Mutations in an antibody Fv directed at a bacterial methyltransferase

The target is a methyltransferase from Gammaproteobacteria, possibly a single domain of the enzyme. The site spans strands and neighbouring loops, with acidic, basic and hydrophobic side chains. All structures and binding effects described here come from computation rather than measurement.

Target: WLASEPARILDLCTGSGCIGIGAADVFPEAEVVLADLSFEALEVANQNIERHGLDGRVYSVQGDGFGGLPGQRFDLILSNPP

Starting Fv: VH: QVQLQHSGGGLEQPGGSLRISCAASGFTVYEYPMSWVRQAPGKGLQWVSTIILFSDDTHYADSVRGRFTVSRDTSKNMVYLQMNSLRVEDTALYYCVKRRGYSAFWGQGTLVTVSS VL: DIQMTQSPATLSVSPGETVTLSCRASQSIKRVLAWYRHKAGQAPMILVSGASKLASGAPARFSGSGYGTEFTLTITSLQSEDFAVYYCLQLKRLLGTFGQGTKVEVK

Predicted starting complex, target first:
Amino acid sequence: WLASEPARILDLCTGSGCIGIGAADVFPEAEVVLADLSFEALEVANQNIERHGLDGRVYSVQGDGFGGLPGQRFDLILSNPP
Amino acid sequence: QVQLQHSGGGLEQPGGSLRISCAASGFTVYEYPMSWVRQAPGKGLQWVSTIILFSDDTHYADSVRGRFTVSRDTSKNMVYLQMNSLRVEDTALYYCVKRRGYSAFWGQGTLVTVSS
Amino acid sequence: DIQMTQSPATLSVSPGETVTLSCRASQSIKRVLAWYRHKAGQAPMILVSGASKLASGAPARFSGSGYGTEFTLTITSLQSEDFAVYYCLQLKRLLGTFGQGTKVEVK
Repeated sequence: WLASEPARILDLCTGSGCIGIGAADVFPEAEVVLADLSFEALEVANQNIERHGLDGRVYSVQGDGFGGLPGQRFDLILSNPP
Repeated sequence: QVQLQHSGGGLEQPGGSLRISCAASGFTVYEYPMSWVRQAPGKGLQWVSTIILFSDDTHYADSVRGRFTVSRDTSKNMVYLQMNSLRVEDTALYYCVKRRGYSAFWGQGTLVTVSS
Repeated sequence: DIQMTQSPATLSVSPGETVTLSCRASQSIKRVLAWYRHKAGQAPMILVSGASKLASGAPARFSGSGYGTEFTLTITSLQSEDFAVYYCLQLKRLLGTFGQGTKVEVK
């Protein structure tokens, strides 16, 4: 259980983005980053962000590194590695 | 703690180019969506461009697409707006804006004047 | 594109009056709407976020309401600093969209 609502969420290896977009629903004030190395996955994630009207606080990013210390930049990290 | 310091505003001719800058302190510009918003004299506010966090993805209002480029220099913690093919209607006070979710922090702005 | 339409364009009122400003979105933005007060030569000041949440540092005389496409800002007991331009802003999209503004001026 979280002690407080997360303000910034990272979804690593997001694929289509469904887990991170779901987290955006649960935490309506949170900023969510959807990260994946696959360009094709991020195209699908972007379409899903757009369809849900979330592009103001949900962002797709190609990459796997966030300064080596992602826990210091994010309050919650979701991971579904392949 | 968060501060946004503007520079580079001034007078240009139509068809000219100008780069305006925003120096940030109290946060890292790479880690937040950074935007430019402008207000022409006697007009309302207009969202001009945004550069996405953790990437180089950029988005532009239709009125500036193809003429303006937003970028950042993470090593200097700077955000830039390169304005090419300037038009008189680009005359405005330009604000650098730090976004976090649905909230925003605004700098004081820098004036760009485009006239013959 | 989400277009924001404000009414009225101009409102002439006396200090101490209560006023209500309107904002309409071209499609549902749920509650993702902010209200700003803007005096010339200053950065815009946020008054209300999330359609109805009073922003930190904003005077308590401001209140917002609405959901979906129809939103209002109410200013009770207008003060001298409230004679300014007011903007609604949708932040549901990556590029925000402002309404054209409502100028509140002294009668």

Numbering is sequential along each chain, and residues without a VH or VL label belong to the target. Initially, VH CDR-H1 and CDR-H2 cover R8, V33, Y59, V61, F66, R73 and F74, while VH CDR-H3 and VL CDR-L3 meet the stretch from G53 to R57. Each mutant is built on and compared with the reference, the best design so far, which begins as the starting Fv.

With VH L53P/VL L94P in place, predicted binding falls. In the reference, VH L53 lies against V33 and Y59, while VL L94 touches D55 and Y59 and hydrogen-bonds to D55 through its backbone. Proline restricts the backbone and lacks an amide hydrogen, which may disturb these loops, but the mutant cannot be placed reliably on the target.

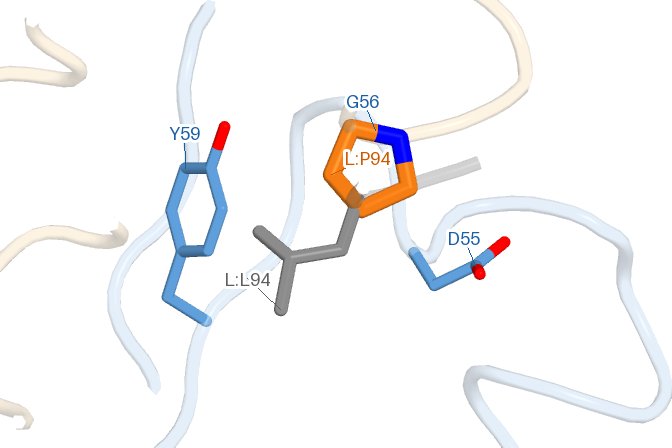
VL L94P is shown near D55, G56 and Y59, with the old side chain gray, the new one orange and target residues blue. The close-ups each come from a single predicted structure, whose polar contacts are dashed; the discussion ignores those that don't recur across predictions.

When VH D57T/G101I is introduced, the modelled complex is tighter. VH G101 in CDR-H3 only grazes E31 and G56, whereas isoleucine rests against E29, A30, E31 and R57. VH Y102 loses its contacts with R57, and VH T57 gives up the aspartate's faint contact with S60. The added nonpolar surface plausibly explains the gain, although neither mutation is tested alone. This mutant becomes the reference.

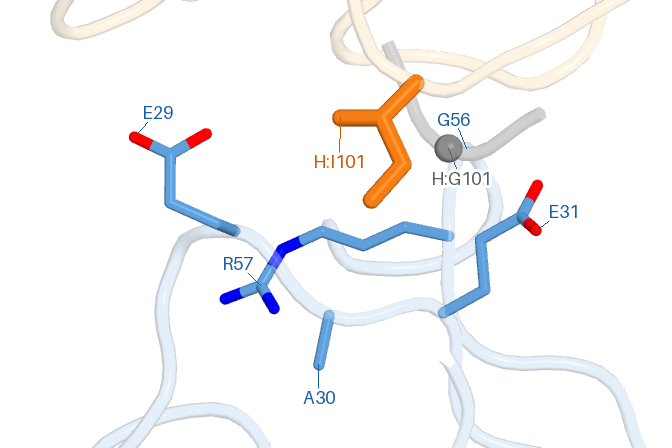
VH G101I is shown with E29, A30, E31, G56 and R57.

If VH L53P/VL L94P is made on this new background, binding is likely to be much poorer. VH L53 still covers V33 and Y59, and VL L94 still bonds to D55. The mutant again has no dependable placement, so neither proline can be singled out.

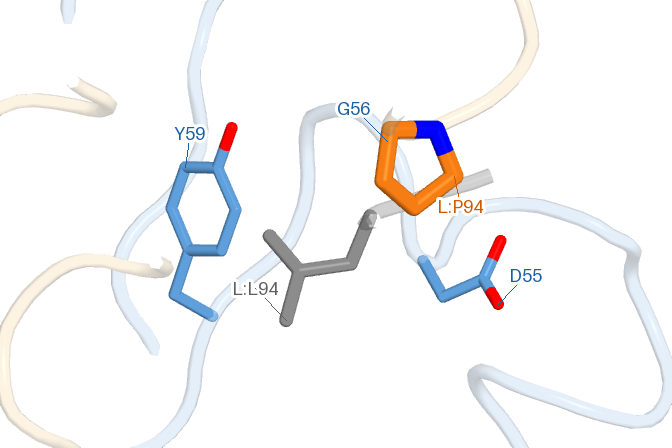
VL L94P is shown with D55, G56 and Y59.

The predicted affinity of VL R31V/L94P is far lower than that of the reference. Valine cannot form the salt bridge from VL R31 in CDR-L1 to E29, and proline again alters the backbone that bonds to D55. The binding geometry is uncertain, leaving each mutation's share unknown.

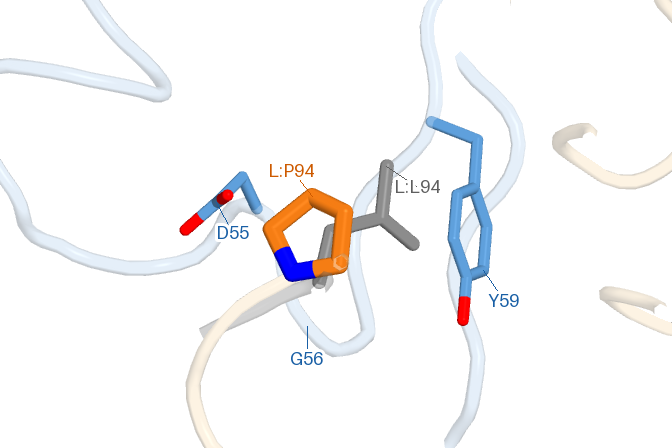
VL L94P is laid onto the earlier design's pose, beside D55, G56 and Y59.

With VH Y102F/VL R93F in place, computed binding drops sharply, and no reliable arrangement emerges. Phenylalanine lacks both the hydroxyl with which VH Y102 can bond to the P28 backbone and the charge with which VL R93 pairs with E50 and D55. Leaving those carboxylates without a partner is a plausible cost.

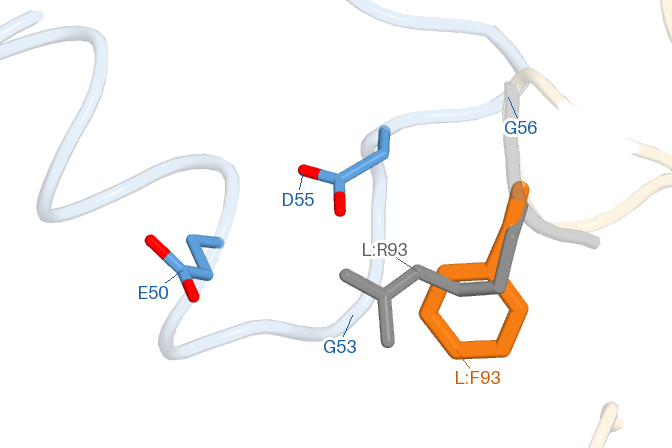
VL R93F is shown with E50, G53, D55 and G56.

When VH P33L/L53R is introduced, the predicted complex is much weaker. Both original residues lie against Y59, and VH L53 also meets V33. Reshaping CDR-H1 while bringing a charge to this hydrophobic patch may be unfavorable, though the mutant's own contacts cannot be established.

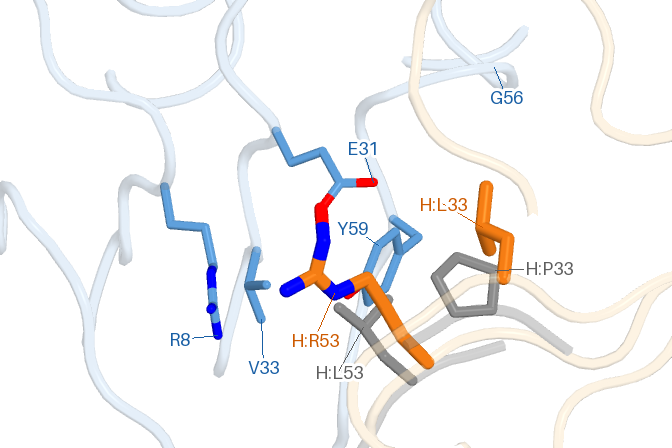
VH L53R and VH P33L are shown with R8, E31, V33, G56 and Y59.

If VH Y102A/VL R31V is made, binding is likely to be better. VH A102 gives up the bond to P28 and only brushes E29 and E31, while VL V31 trades the E29 salt bridge for nonpolar contact with P28. VL R93 also loses E50, but VH R99 gains a hydrogen bond to Y59, and VH R100 settles against R8 and E31. The smaller side chains may let CDR-H3 seat more closely. Both mutations are carried forward in the new reference.

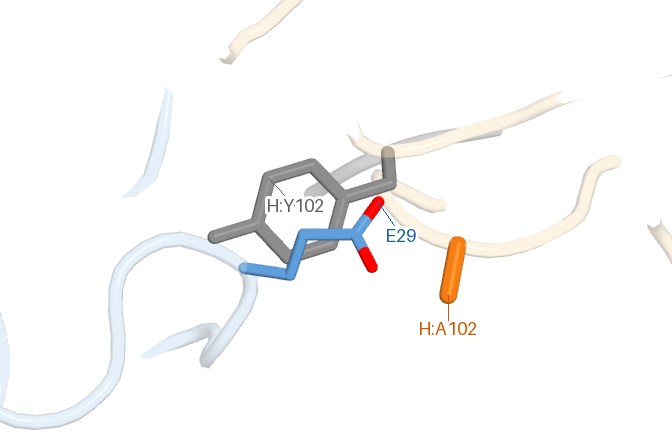
VH Y102A is shown near E29, with the old binder laid onto the new pose.

VH I101Y/VL L91E appears in the model to have far lower affinity than the reference. VH I101 fits against E29, E31 and R57, with a backbone hydrogen bond to E31, while VL L91 just reaches G56. A ring may crowd that space, and glutamate adds negative charge near an acidic surface. Both explanations are tentative because the mutant's position is unresolved.

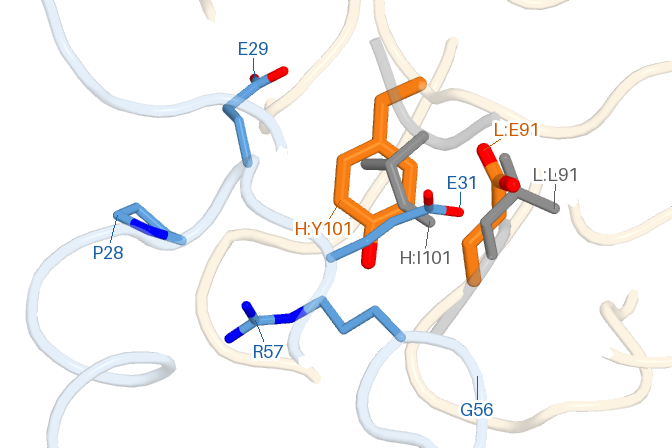
VH I101Y and VL L91E are shown with P28, E29, E31, G56 and R57.

With VH A102I/VL L91F in place, predicted binding falls steeply. The larger side chains remain marginal, VH I102 at E29 and VL F91 at G56. VL CDR-L3 gains contacts with E50, G53 and D55, but VH R99 loses its bond to Y59 and VH R100 draws away from R8 and E31. This suggests that the added bulk undoes the closer seating of CDR-H3.

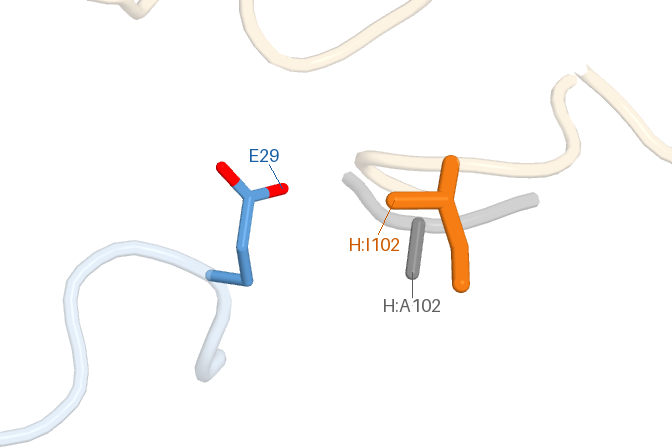
VH A102I is shown beside E29.

When VH F54I/I101K is introduced, the computed complex is far weaker and its geometry indeterminate. The mutant removes the CDR-H2 ring that rests on V61 and F66 and replaces the branched VH I101 with a flexible cation. Although lysine could in principle pair with E29 or E31, shape may matter more than charge here.

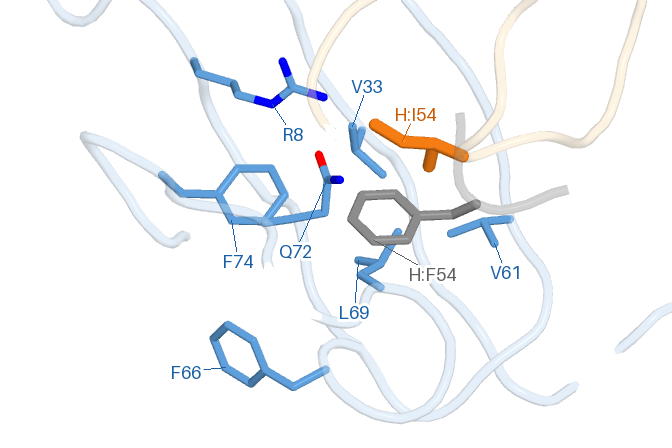
VH F54I is shown with R8, V33, V61, F66, L69, Q72 and F74.

If VH F54M/I101W is made, binding is likely to be much poorer. Methionine is hydrophobic but offers V61 and F66 no flat ring, and tryptophan may be too large for the space beside E29, E31 and R57. No trustworthy model of the complex is obtained, and the two effects cannot be separated.

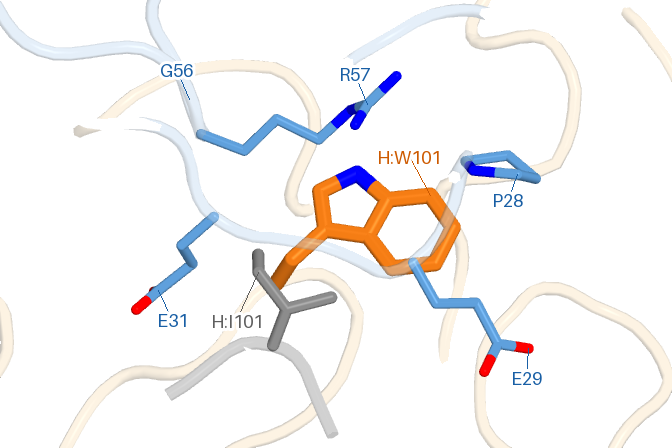
VH I101W is shown with P28, E29, E31, G56 and R57.

The VH Y32T/R99K mutant has a lower predicted affinity than the reference. VH K99 preserves the arginine's hydrogen bonds to Y59 and the G56 backbone, but VH T32 scarcely reaches R8, which the tyrosine covers. Losing the ring against this arginine is the more apparent cost, although a contribution from lysine is not excluded.

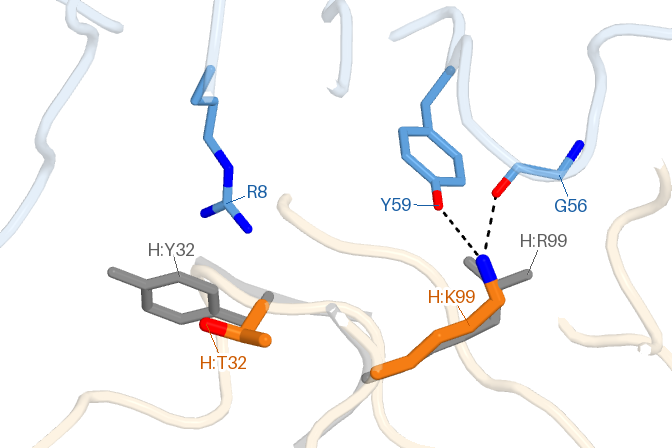
VH R99K and VH Y32T are shown with R8, G56 and Y59.

With VL S49K/K92H in place, modelled binding falls markedly. The framework residue VL S49 hydrogen-bonds to E29, whereas lysine finds no lasting partner. VL H92 bonds to the G53 backbone in place of the original main-chain pairing with G56. The bonds from VH R99 to Y59 and VH I101 to E31 also disappear, and modest gains at A30 and D55 apparently do not compensate.

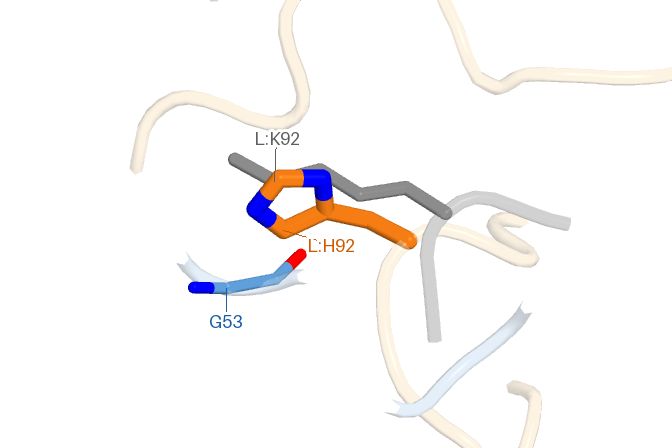
VL K92H is shown beside G53.

When VH E31V/A104S is introduced, the predicted complex is tighter. VH V31 keeps the backbone hydrogen bond to R8 and exchanges the R73 salt bridge for contact with F66 and Q72. VH Y30 now reaches L69, and VH F54 replaces VH L53 against Y59, while VH L53 also leaves V33. An unfavorable approach of VH R100 to R8 is relieved. Neither residue at VH 104 holds a contact, so valine is the likelier contributor, though it is not tested alone. This mutant becomes the reference.

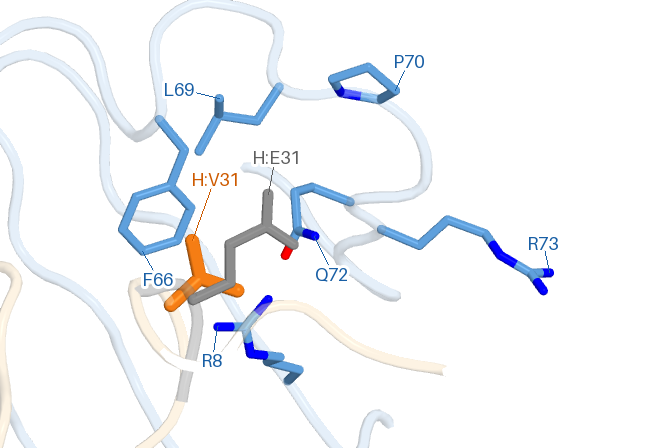
VH E31V is shown with R8, F66, L69, P70, Q72 and R73.

If VH L53P/VL L94P is made in this setting, binding is likely to be comparable. VH L53 now has no stable contact to lose, and VH P53 meets Y59. VL P94 forfeits the hydrogen bond to D55 but lies against D55 and G56. VL K53 gains a salt bridge to E5, while VH V31 and F54 leave F66. These changes appear to balance, so the cost of the prolines depends on the background. The reference is retained.

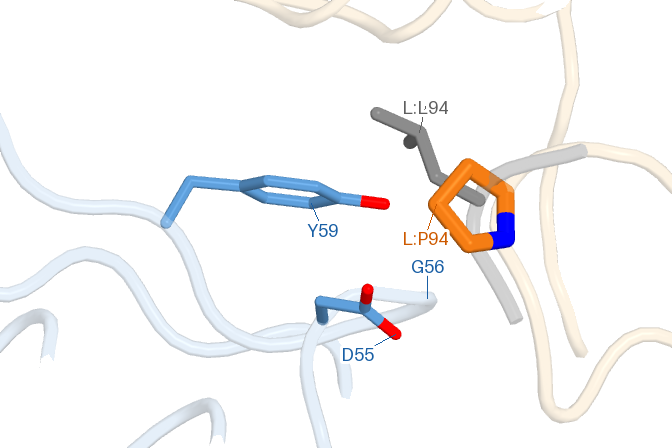
VL L94P is shown with D55, G56 and Y59.

The best design carries VH E31V/D57T/G101I/Y102A/A104S and VL R31V. It is predicted to bind far better than the starting Fv, with moderate confidence in the modelled interface.

Final Fv: VH: QVQLQHSGGGLEQPGGSLRISCAASGFTVYVYPMSWVRQAPGKGLQWVSTIILFSDTTHYADSVRGRFTVSRDTSKNMVYLQMNSLRVEDTALYYCVKRRIASSFWGQGTLVTVSS VL: DIQMTQSPATLSVSPGETVTLSCRASQSIKVVLAWYRHKAGQAPMILVSGASKLASGAPARFSGSGYGTEFTLTITSLQSEDFAVYYCLQLKRLLGTFGQGTKVEVK

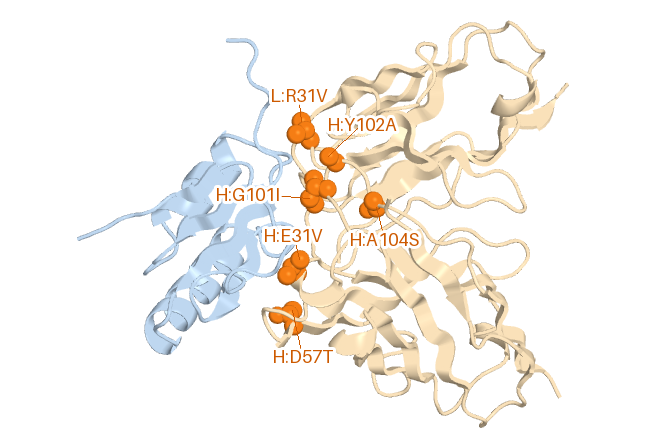
The final complex is shown with the target pale blue, the binder pale orange and side chains that differ from the start as orange spheres.

For this target, the predictions favor hydrophobic cover of Y59, V61, F66 and L69, supplied by aromatic VH Y30 and F54 with compact VH V31, P33 and I52, and a ring at VH 32 against R8. They favor a branched aliphatic residue at VH 101 beside E29, E31 and R57, with small residues at VH 102 and VL 31. Polar anchors complete the interface: VH R99 bonds to G56 and Y59, VH R100 pairs with E31, VL R93 pairs with D55, and VL S49 bonds to E29, supported by backbone bonds from VL G50, K92 and L94.

The predictions disfavor aromatics or lysine at VH 101, loss of the ring at VH 32 or 54, added bulk at VH 102 with VL 91, and substitutions that remove the VL anchors. Prolines at VH 53 and VL 94 are neutral at best. Because every mutant combines two mutations, these preferences at individual positions remain inferences.